# Designing a nanobody against the IS66 accessory protein TnpB

The target is the IS66 family insertion sequence element accessory protein TnpB, from Verrucomicrobiota.

Target sequence: MARIEAEQIYVYGGVVDLRKGANSLRTLVGRPEPEALYVFSNRSRGLLKFLVVDATGVWCGTRRLHHRRFAWPESPDGQERLTRDELAWLIAGGDVKKLRLKRTLAGQ

Starting nanobody, numbered sequentially along the chain: QVQLVESGGGSVQAGGSLRLSCAASGVTLSDYALGWFRQAPGKQREFVAAIEFGGDNTYYADSVKGRFTITRDNAKNTMYLQMDSLKPEDTAVYYCNAFSVRRDRDRKDYWGQGTQVTVSS

This is the structural model for those sequences.
Amino acid sequence: MARIEAEQIYVYGGVVDLRKGANSLRTLVGRPEPEALYVFSNRSRGLLKFLVVDATGVWCGTRRLHHRRFAWPESPDGQERLTRDELAWLIAGGDVKKLRLKRTLAGQ
Amino acid sequence: QVQLVESGGGSVQAGGSLRLSCAASGVTLSDYALGWFRQAPGKQREFVAAIEFGGDNTYYADSVKGRFTITRDNAKNTMYLQMDSLKPEDTAVYYCNAFSVRRDRDRKDYWGQGTQVTVSS
């Protein structure tokens, strides 16, 4: 499998029926950015799928947790941008909110 | 009662190595997503390395990839961070974290008290 190195990473905060194929998942992202990584999760938050669209086709992959759940960023109707470190922690089963709280952006 | 205790911090010259330990009691580390985080003076806490729940896959921040290695010893219920080729920018307080969300939505979030690592040029 080719290594997928995305510059932009988006997580869809809503619940998705991950029995759907890549074509159905793509409709959730609208017009995908080239080489961006899109991640989705199901209602139980025990399953993650990712999608990358390039010029020649679509890469898809799946990660399932058997006895735990992903601590999914709950943005009901939208997608959020993740950093590579946030994605790594999310995939490991961690809580990305802890990273974001420490990065309070208000400046003041 | 749950406790995570970091050890192995200290001072070292640039290019040197340290091995951090996070010993757990009251929980079994293999049941958790495990992470090392660090916070330098005047900066926000940042991700360093992780071991996924239920497996051996590891993840690293780009700034430490190739230099740091995270491992877990289930028999000792201890997580480690081997830090090689240390740089002054690695100077920080290092924290271990064990985290999970169970099927019933119960969240477990345990942190150590931190151990100081200082890298002089």
């Amino acid at each position: 499998m080719a290594r997928i190195e995305a510059e932009q990473i988006y997580v869809y905060g809503g619940v998705v029926d991950l029995r759907k194929g890549a074509n159905s998942l793509r409709t959730l992202v609208g017009r995908p950015e080239p080489e961006a990584l899109y991640v989705f999760s199901n209602r139980s938050r025990g399953l993650l799928k990712f999608l990358v669209v390039d010029a020649t086709g679509v890469w898809c992959g799946t990660r399932r947790l058997h006895h735990r759940r992903f601590a999914w960023p709950e943005s009901p109707d939208g997608q959020e941008r993740l950093t590579r470190d946030e994605l790594a922690w999310l995939i490991a089963g961690g809580d990305v909110k802890k990273l974001r709280l420490k990065r309070t952006l208000a400046g003041q | 009662q749950v406790q995570l205790v970091e050890s192995g911090g200290g001072s070292v010259q640039a290019g040197g190595s340290l091995r951090l330990s996070c010993a757990a009691s009251g929980v079994t580390l293999s049941d958790y997503a495990l992470g090392w985080f660090r916070q330098a003076p005047g900066k926000q806490r940042e991700f360093v390395a992780a071991i996924e729940f239920g497996g051996d896959n590891t993840y690293y921040a780009d700034s430490v990839k190739g230099r740091f290695t995270i491992t877990r010893d289930n028999a000792k219920n201890t997580m480690y961070l081997q830090m090689d080729s240390l740089k002054p920018e690695d100077t920080a307080v290092y924290y271990c974290n064990a985290f999970s969300v169970r099927r019933d939505r119960d969240r477990k979030d345990y942190w150590g008290q931190g151990t100081q690592v200082t890298v002089s040029s």

Every structure and outcome here is a computer prediction, with nothing measured at the bench.

## CDR3 and the edge of CDR2

Q: What does N57R/N97P/S100P, spanning CDR2 and CDR3, do to the starting design?

A: It is predicted to bind far worse. Binder Asn57 has no steady contact, while Asn97 and Ser100 only graze target Trp89 and Arg68. The variant cannot be placed reliably. With so little contact to lose, the prolines may be distorting CDR3, though the step does not isolate them.

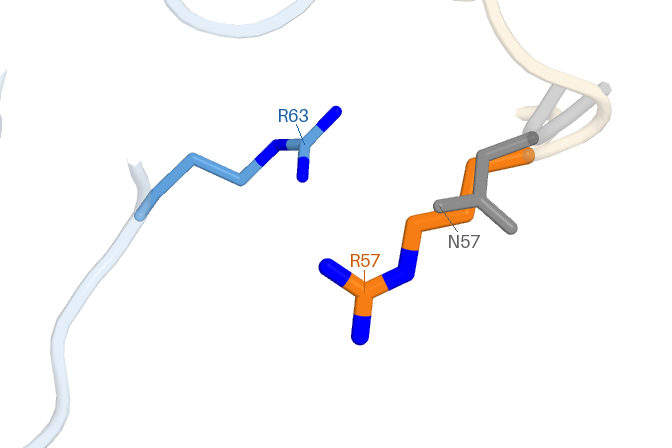
N57R near target Arg63, with the old side chain in gray, the new one in orange and target residues in blue. Here and below, any dashes link polar atoms that lie close in one sampled model; only those that persist from model to model count as bonds in the text.

Q: How does V101Y/R102P/R103L, in the middle of CDR3, fare?

A: The prediction is weaker binding. In the baseline, the best design so far, binder Val101 and Arg103 hydrogen-bond to the target loop around Arg69, and binder Arg102 lies against the like-charged target Arg68. No dependable pose emerges to show what replaces these contacts.

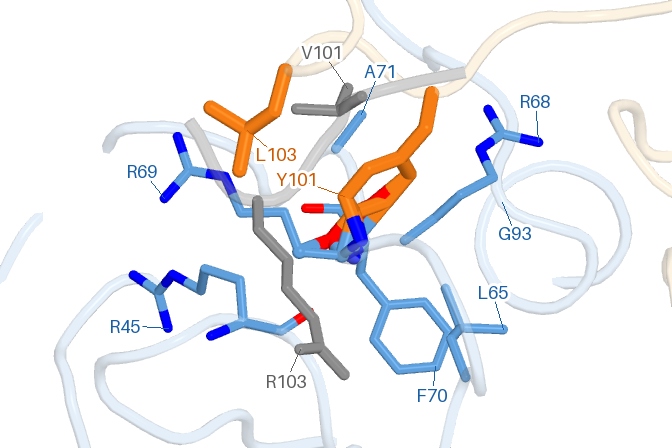
V101Y/R103L beside target Arg68, Arg69, Phe70 and Ala71.

Q: And F99N/R107F/D109S, also in CDR3?

A: This is predicted to destabilize the complex greatly. Binder Phe99 rests on target Ala71, Gly94 and Asp95, while binder Arg107 and Asp109 form salt bridges with target Asp95 and Lys98. The variant's placement is uncertain, but its neutral side chains can supply neither charge pair.

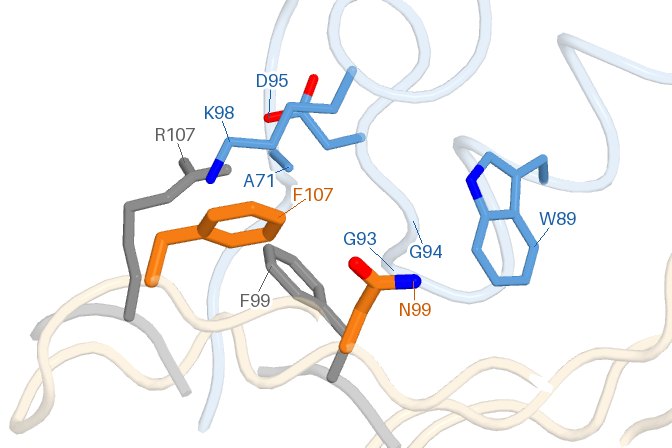
F99N/R107F near target Ala71, Gly94, Asp95 and Lys98.

Q: What happens with F99S/V101Y/R103L?

A: It is predicted to bind far better and becomes the baseline. Binder Ser99 only brushes the target where phenylalanine packed. Binder Tyr101 keeps the backbone hydrogen bond to target Arg69 and adds contact with Phe70. Binder Leu103 lies against target Arg69, giving up the arginine's hydrogen bonds but removing a positive charge beside a basic loop.

Elsewhere, binder Asn97 settles on target Trp89, binder Arg107 reaches target Ala71, and binder Arg45 gains a backbone hydrogen bond to target Arg103. Binder Asp109 loses its salt bridge. Since V101Y/R103L also appears in the second step, context matters: perhaps the small serine makes room for the tyrosine.

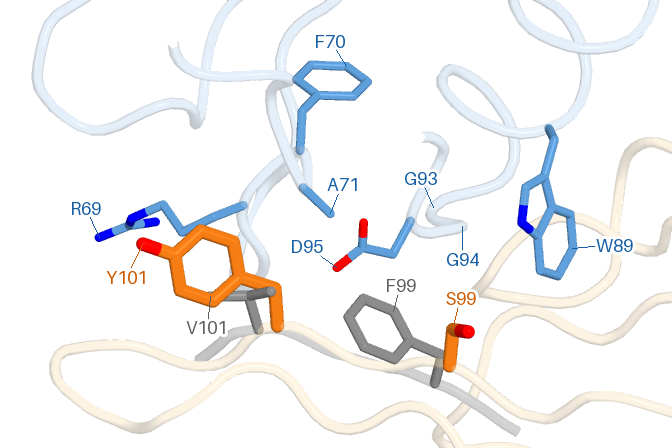
F99S/V101Y among target Arg69, Phe70, Ala71, Trp89 and Gly93 to Asp95.

## CDR2 position 53 and its neighbors

Q: Where does F53Y/S99D/Y101L take the new baseline?

A: Predicted binding falls sharply, and no clear pose remains. In the baseline, binder Phe53 lies on target Arg68 and shares a backbone hydrogen bond with Ala92. Binder Asp99 may be repelled by target Asp95, and binder Leu101 lacks the ring that covered target Arg69 to Ala71.

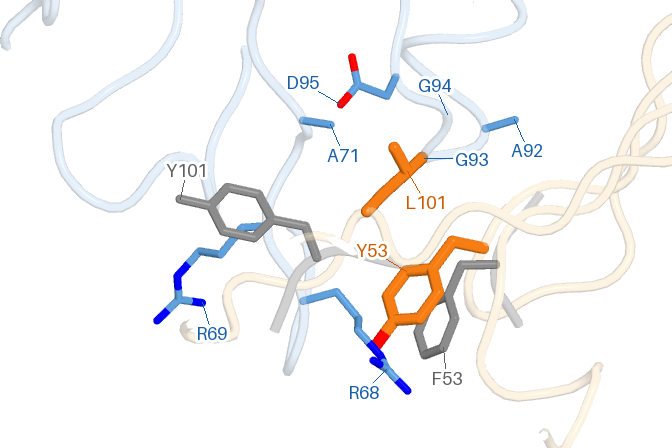
F53Y/Y101L laid onto the baseline's pose, near target Arg68, Arg69, Ala71 and Ala92.

Q: What about F53W/L103E/R107V?

A: The variant is predicted to bind worse. Binder Trp53 keeps the phenylalanine's contacts and adds a backbone hydrogen bond to target Arg68. Binder Glu103 touches target Arg69 without forming a salt bridge. Binder Val107 gains a backbone hydrogen bond to target Lys98, but loses the arginine's salt bridges with Glu74 and Asp95 and its hydrogen bond to the Trp72 backbone. That loss is a plausible cost.

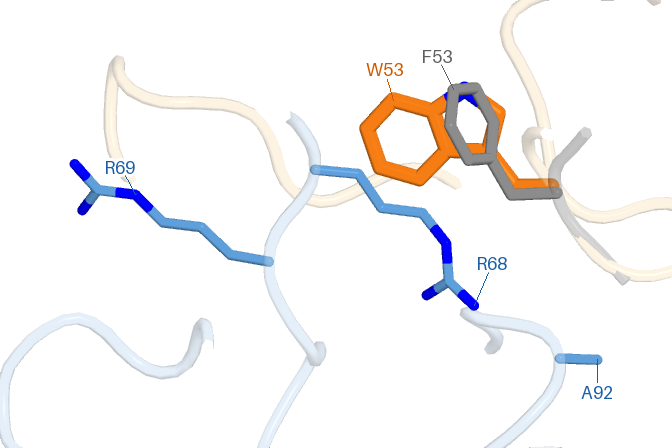
F53W beside target Arg68, Arg69 and Ala92.

Q: What comes of A50Y/R102D, in CDR2 and CDR3?

A: A large loss of binding is predicted, with no trustworthy pose. Binder Ala50 sits directly on Trp89 in a target helix, where tyrosine probably has too little room. Binder Asp102 removes a like-charge pairing with target Arg68, but any benefit is hidden in this combination.

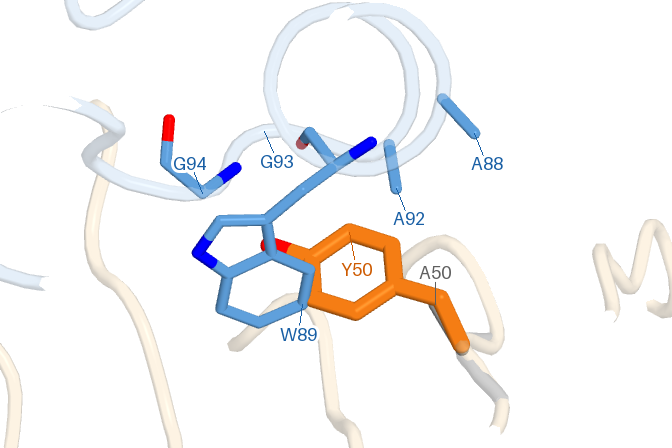
A50Y laid onto the baseline's pose, near target Ala88, Trp89 and Ala92.

## CDR3 positions 101, 107 and 109

Q: What is the effect of Y101Q/D109W?

A: It is predicted to bind much more weakly, and its position on the target is unresolved. Glutamine removes the binder's ring from target Arg69 to Ala71, while bulky tryptophan replaces an acid touching target Lys98. Either substitution could be responsible.

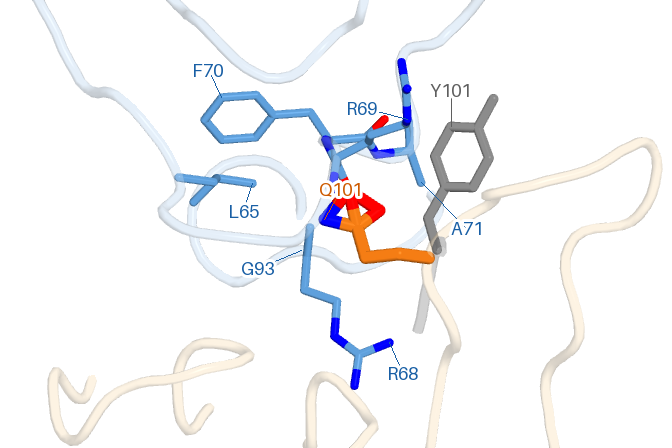
Y101Q beside target Arg69, Phe70 and Ala71.

Q: How does R107M/D109E compare with the baseline?

A: The complex is predicted to be strongly destabilized, with no firm pose. Methionine cannot reproduce binder Arg107's salt bridges to target Glu74 and Asp95. Binder Glu109 keeps the charge near target Lys98 but lengthens the side chain, and the two effects cannot be separated.

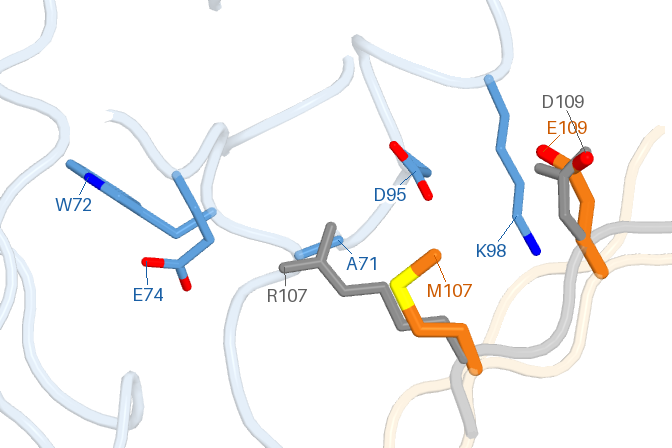
R107M/D109E near target Trp72, Glu74, Asp95 and Lys98.

Q: And D31E/Y101Q/D109S, which also involves CDR1?

A: This step is predicted to diminish binding. Binder Glu31 keeps a backbone hydrogen bond to target Arg68, and binder Ser109 still touches target Lys98. Binder Gln101 retains its backbone bond to target Arg69 but loses Phe70, which suggests that the ring's breadth is useful. Binder Ser99 gains packing on target Trp89, while binder Arg45 loses its bond to target Arg103.

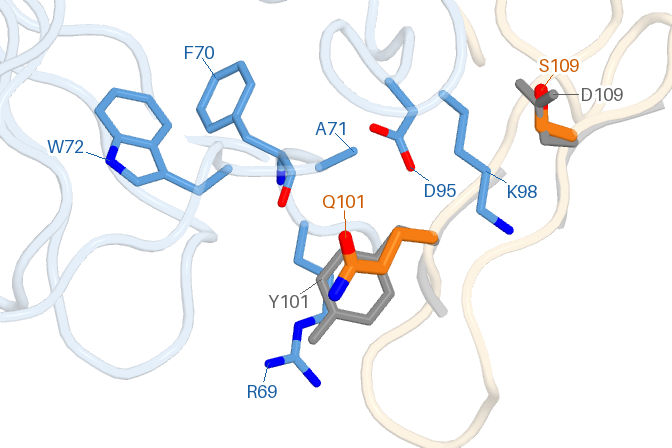
Y101Q/D109S near target Arg69, Phe70, Ala71 and Lys98.

## CDR1 and CDR2 near the target's helix and strand

Q: What follows from A33V/F53D/L103R?

A: Binding is predicted to be far worse, and the variant has no convincing placement. Binder Ala33 fits against target Trp89 and Gly93, where branched valine may be crowded. The other substitutions take the binder's ring off target Arg68 and restore a positive charge beside target Arg69.

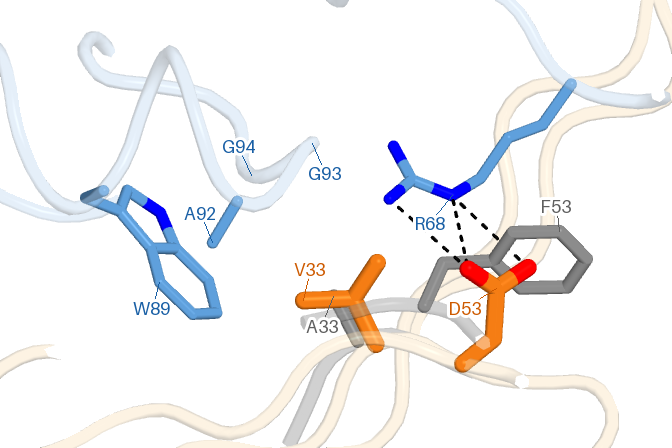
A33V/F53D near target Arg68, Trp89, Ala92 and Gly93.

Q: What does E52M/N57D do within CDR2?

A: It is predicted to bind much more weakly. Binder Glu52 forms a salt bridge with Arg63 on a target strand. Met52 merely packs there and on target Ala92, while binder Asp57 takes over the bridge from a position that hardly made contact before. The acid's location may therefore matter as much as its charge.

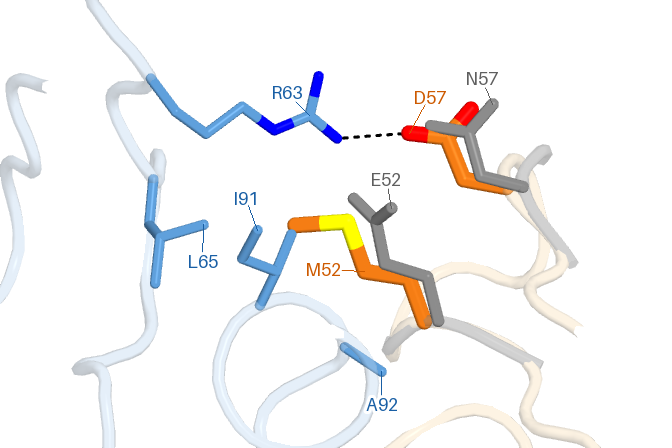
E52M/N57D beside target Arg63 and Ala92.

Q: How does L34F/S99L, in CDR1 and CDR3, turn out?

A: The prediction is a much less stable complex, without a reliable pose. Binder Leu34 and Ser99 both skim target Trp89, and the serine also skims Gly93 to Asp95. Larger side chains may crowd this patch or disturb the nanobody's own packing.

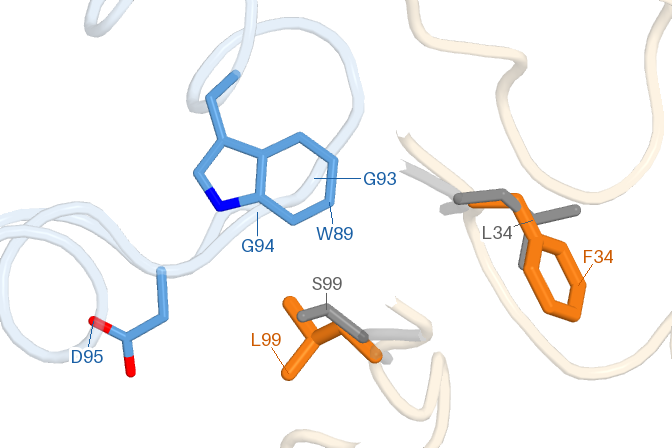
L34F/S99L near target Trp89 and Gly93 to Asp95.

## The CDR3 tip and CDR2

Q: What does L103Y/R107E do?

A: It is predicted to bind about equally well, so the baseline stays. Binder Tyr103 makes less contact with target Arg69 than leucine does. Binder Glu107 trades the arginine's contacts for a salt bridge with target Arg69, and binder Tyr101 gains packing and a hydrogen bond with target Asp95. These new partners may compensate, so arginine is not indispensable at 107.

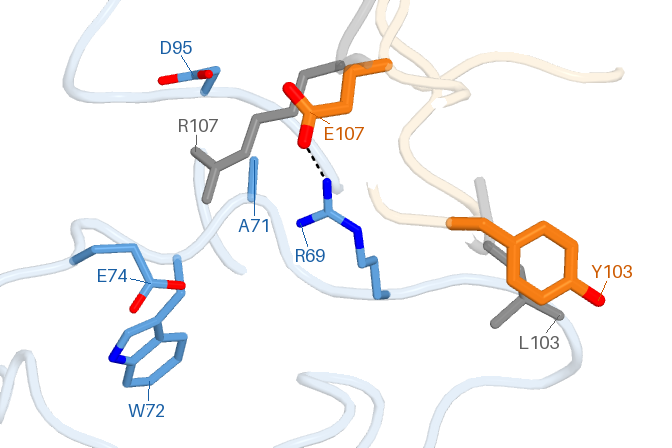
L103Y/R107E among target Arg69, Ala71, Glu74 and Asp95.

Q: And R102P/D106G?

A: This pair is predicted to boost binding and becomes the baseline. Binder Pro102 removes the positive charge near target Arg68 and only grazes Arg69. Binder position 106 has no steady contact before or after. Binder Leu103 now packs on target His67 and Arg68 and gains a backbone hydrogen bond to Arg69. Less repulsion and a reshaped turn could both help, although R102P also belongs to the second step's weaker combination.

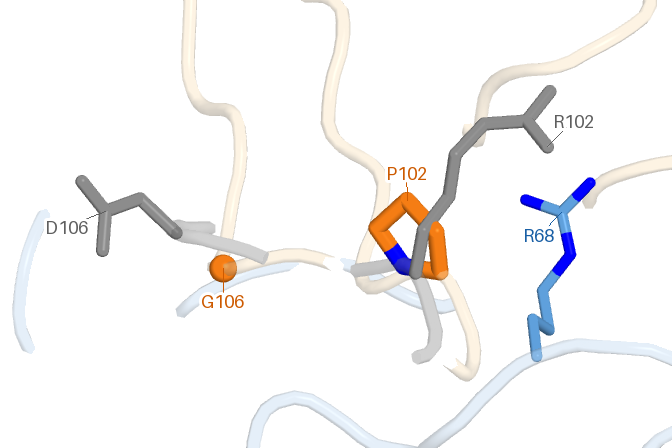
R102P/D106G with target Arg68.

Q: What is the result of F53L/N57I in CDR2?

A: It is predicted to bind far worse. Binder Leu53 still packs on target Arg68 and even regains a backbone bond to Ala92 that the current baseline lacks. Binder Ile57, like the asparagine, hardly reaches target Arg63. These contacts do not explain the drop.

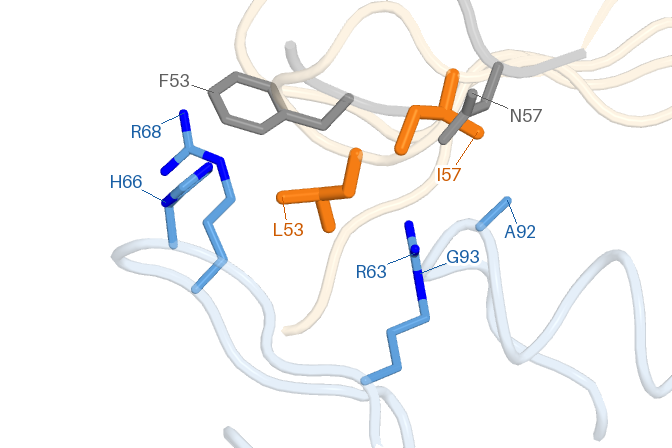
F53L/N57I near target Arg63, Arg68 and Ala92.

## The whole interface

The best design carries F99S/V101Y/R102P/R103L/D106G. It is predicted to bind far better than the start, with moderate confidence in the modelled interface.

Final sequence: QVQLVESGGGSVQAGGSLRLSCAASGVTLSDYALGWFRQAPGKQREFVAAIEFGGDNTYYADSVKGRFTITRDNAKNTMYLQMDSLKPEDTAVYYCNASSYPLDRGRKDYWGQGTQVTVSS

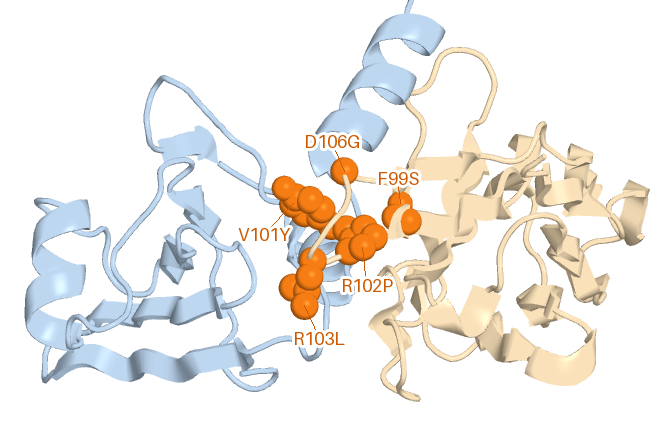
The final complex, with the target pale blue, the binder pale orange and the side chains changed from the start as orange spheres.

Around target Trp89, the predictions favor small side chains at binder positions 33, 50 and 99, alongside framework Phe37 and Phe47. Along the target's basic His67 to Arg69 loop, they favor binder Phe53, tyrosine at 101, and uncharged Pro102 and Leu103, accompanied by Gly106 in the turn.

They also favor keeping binder Glu52 opposite target Arg63, and a charged residue at 107 that finds a partner: arginine with target Glu74 and Asp95, or glutamate with target Arg69. Combinations that add bulk near target Trp89, remove the ring at binder 53 or 101, or neutralize 107 are best avoided. Because every step changes several residues, these preferences remain inferences about groups of substitutions.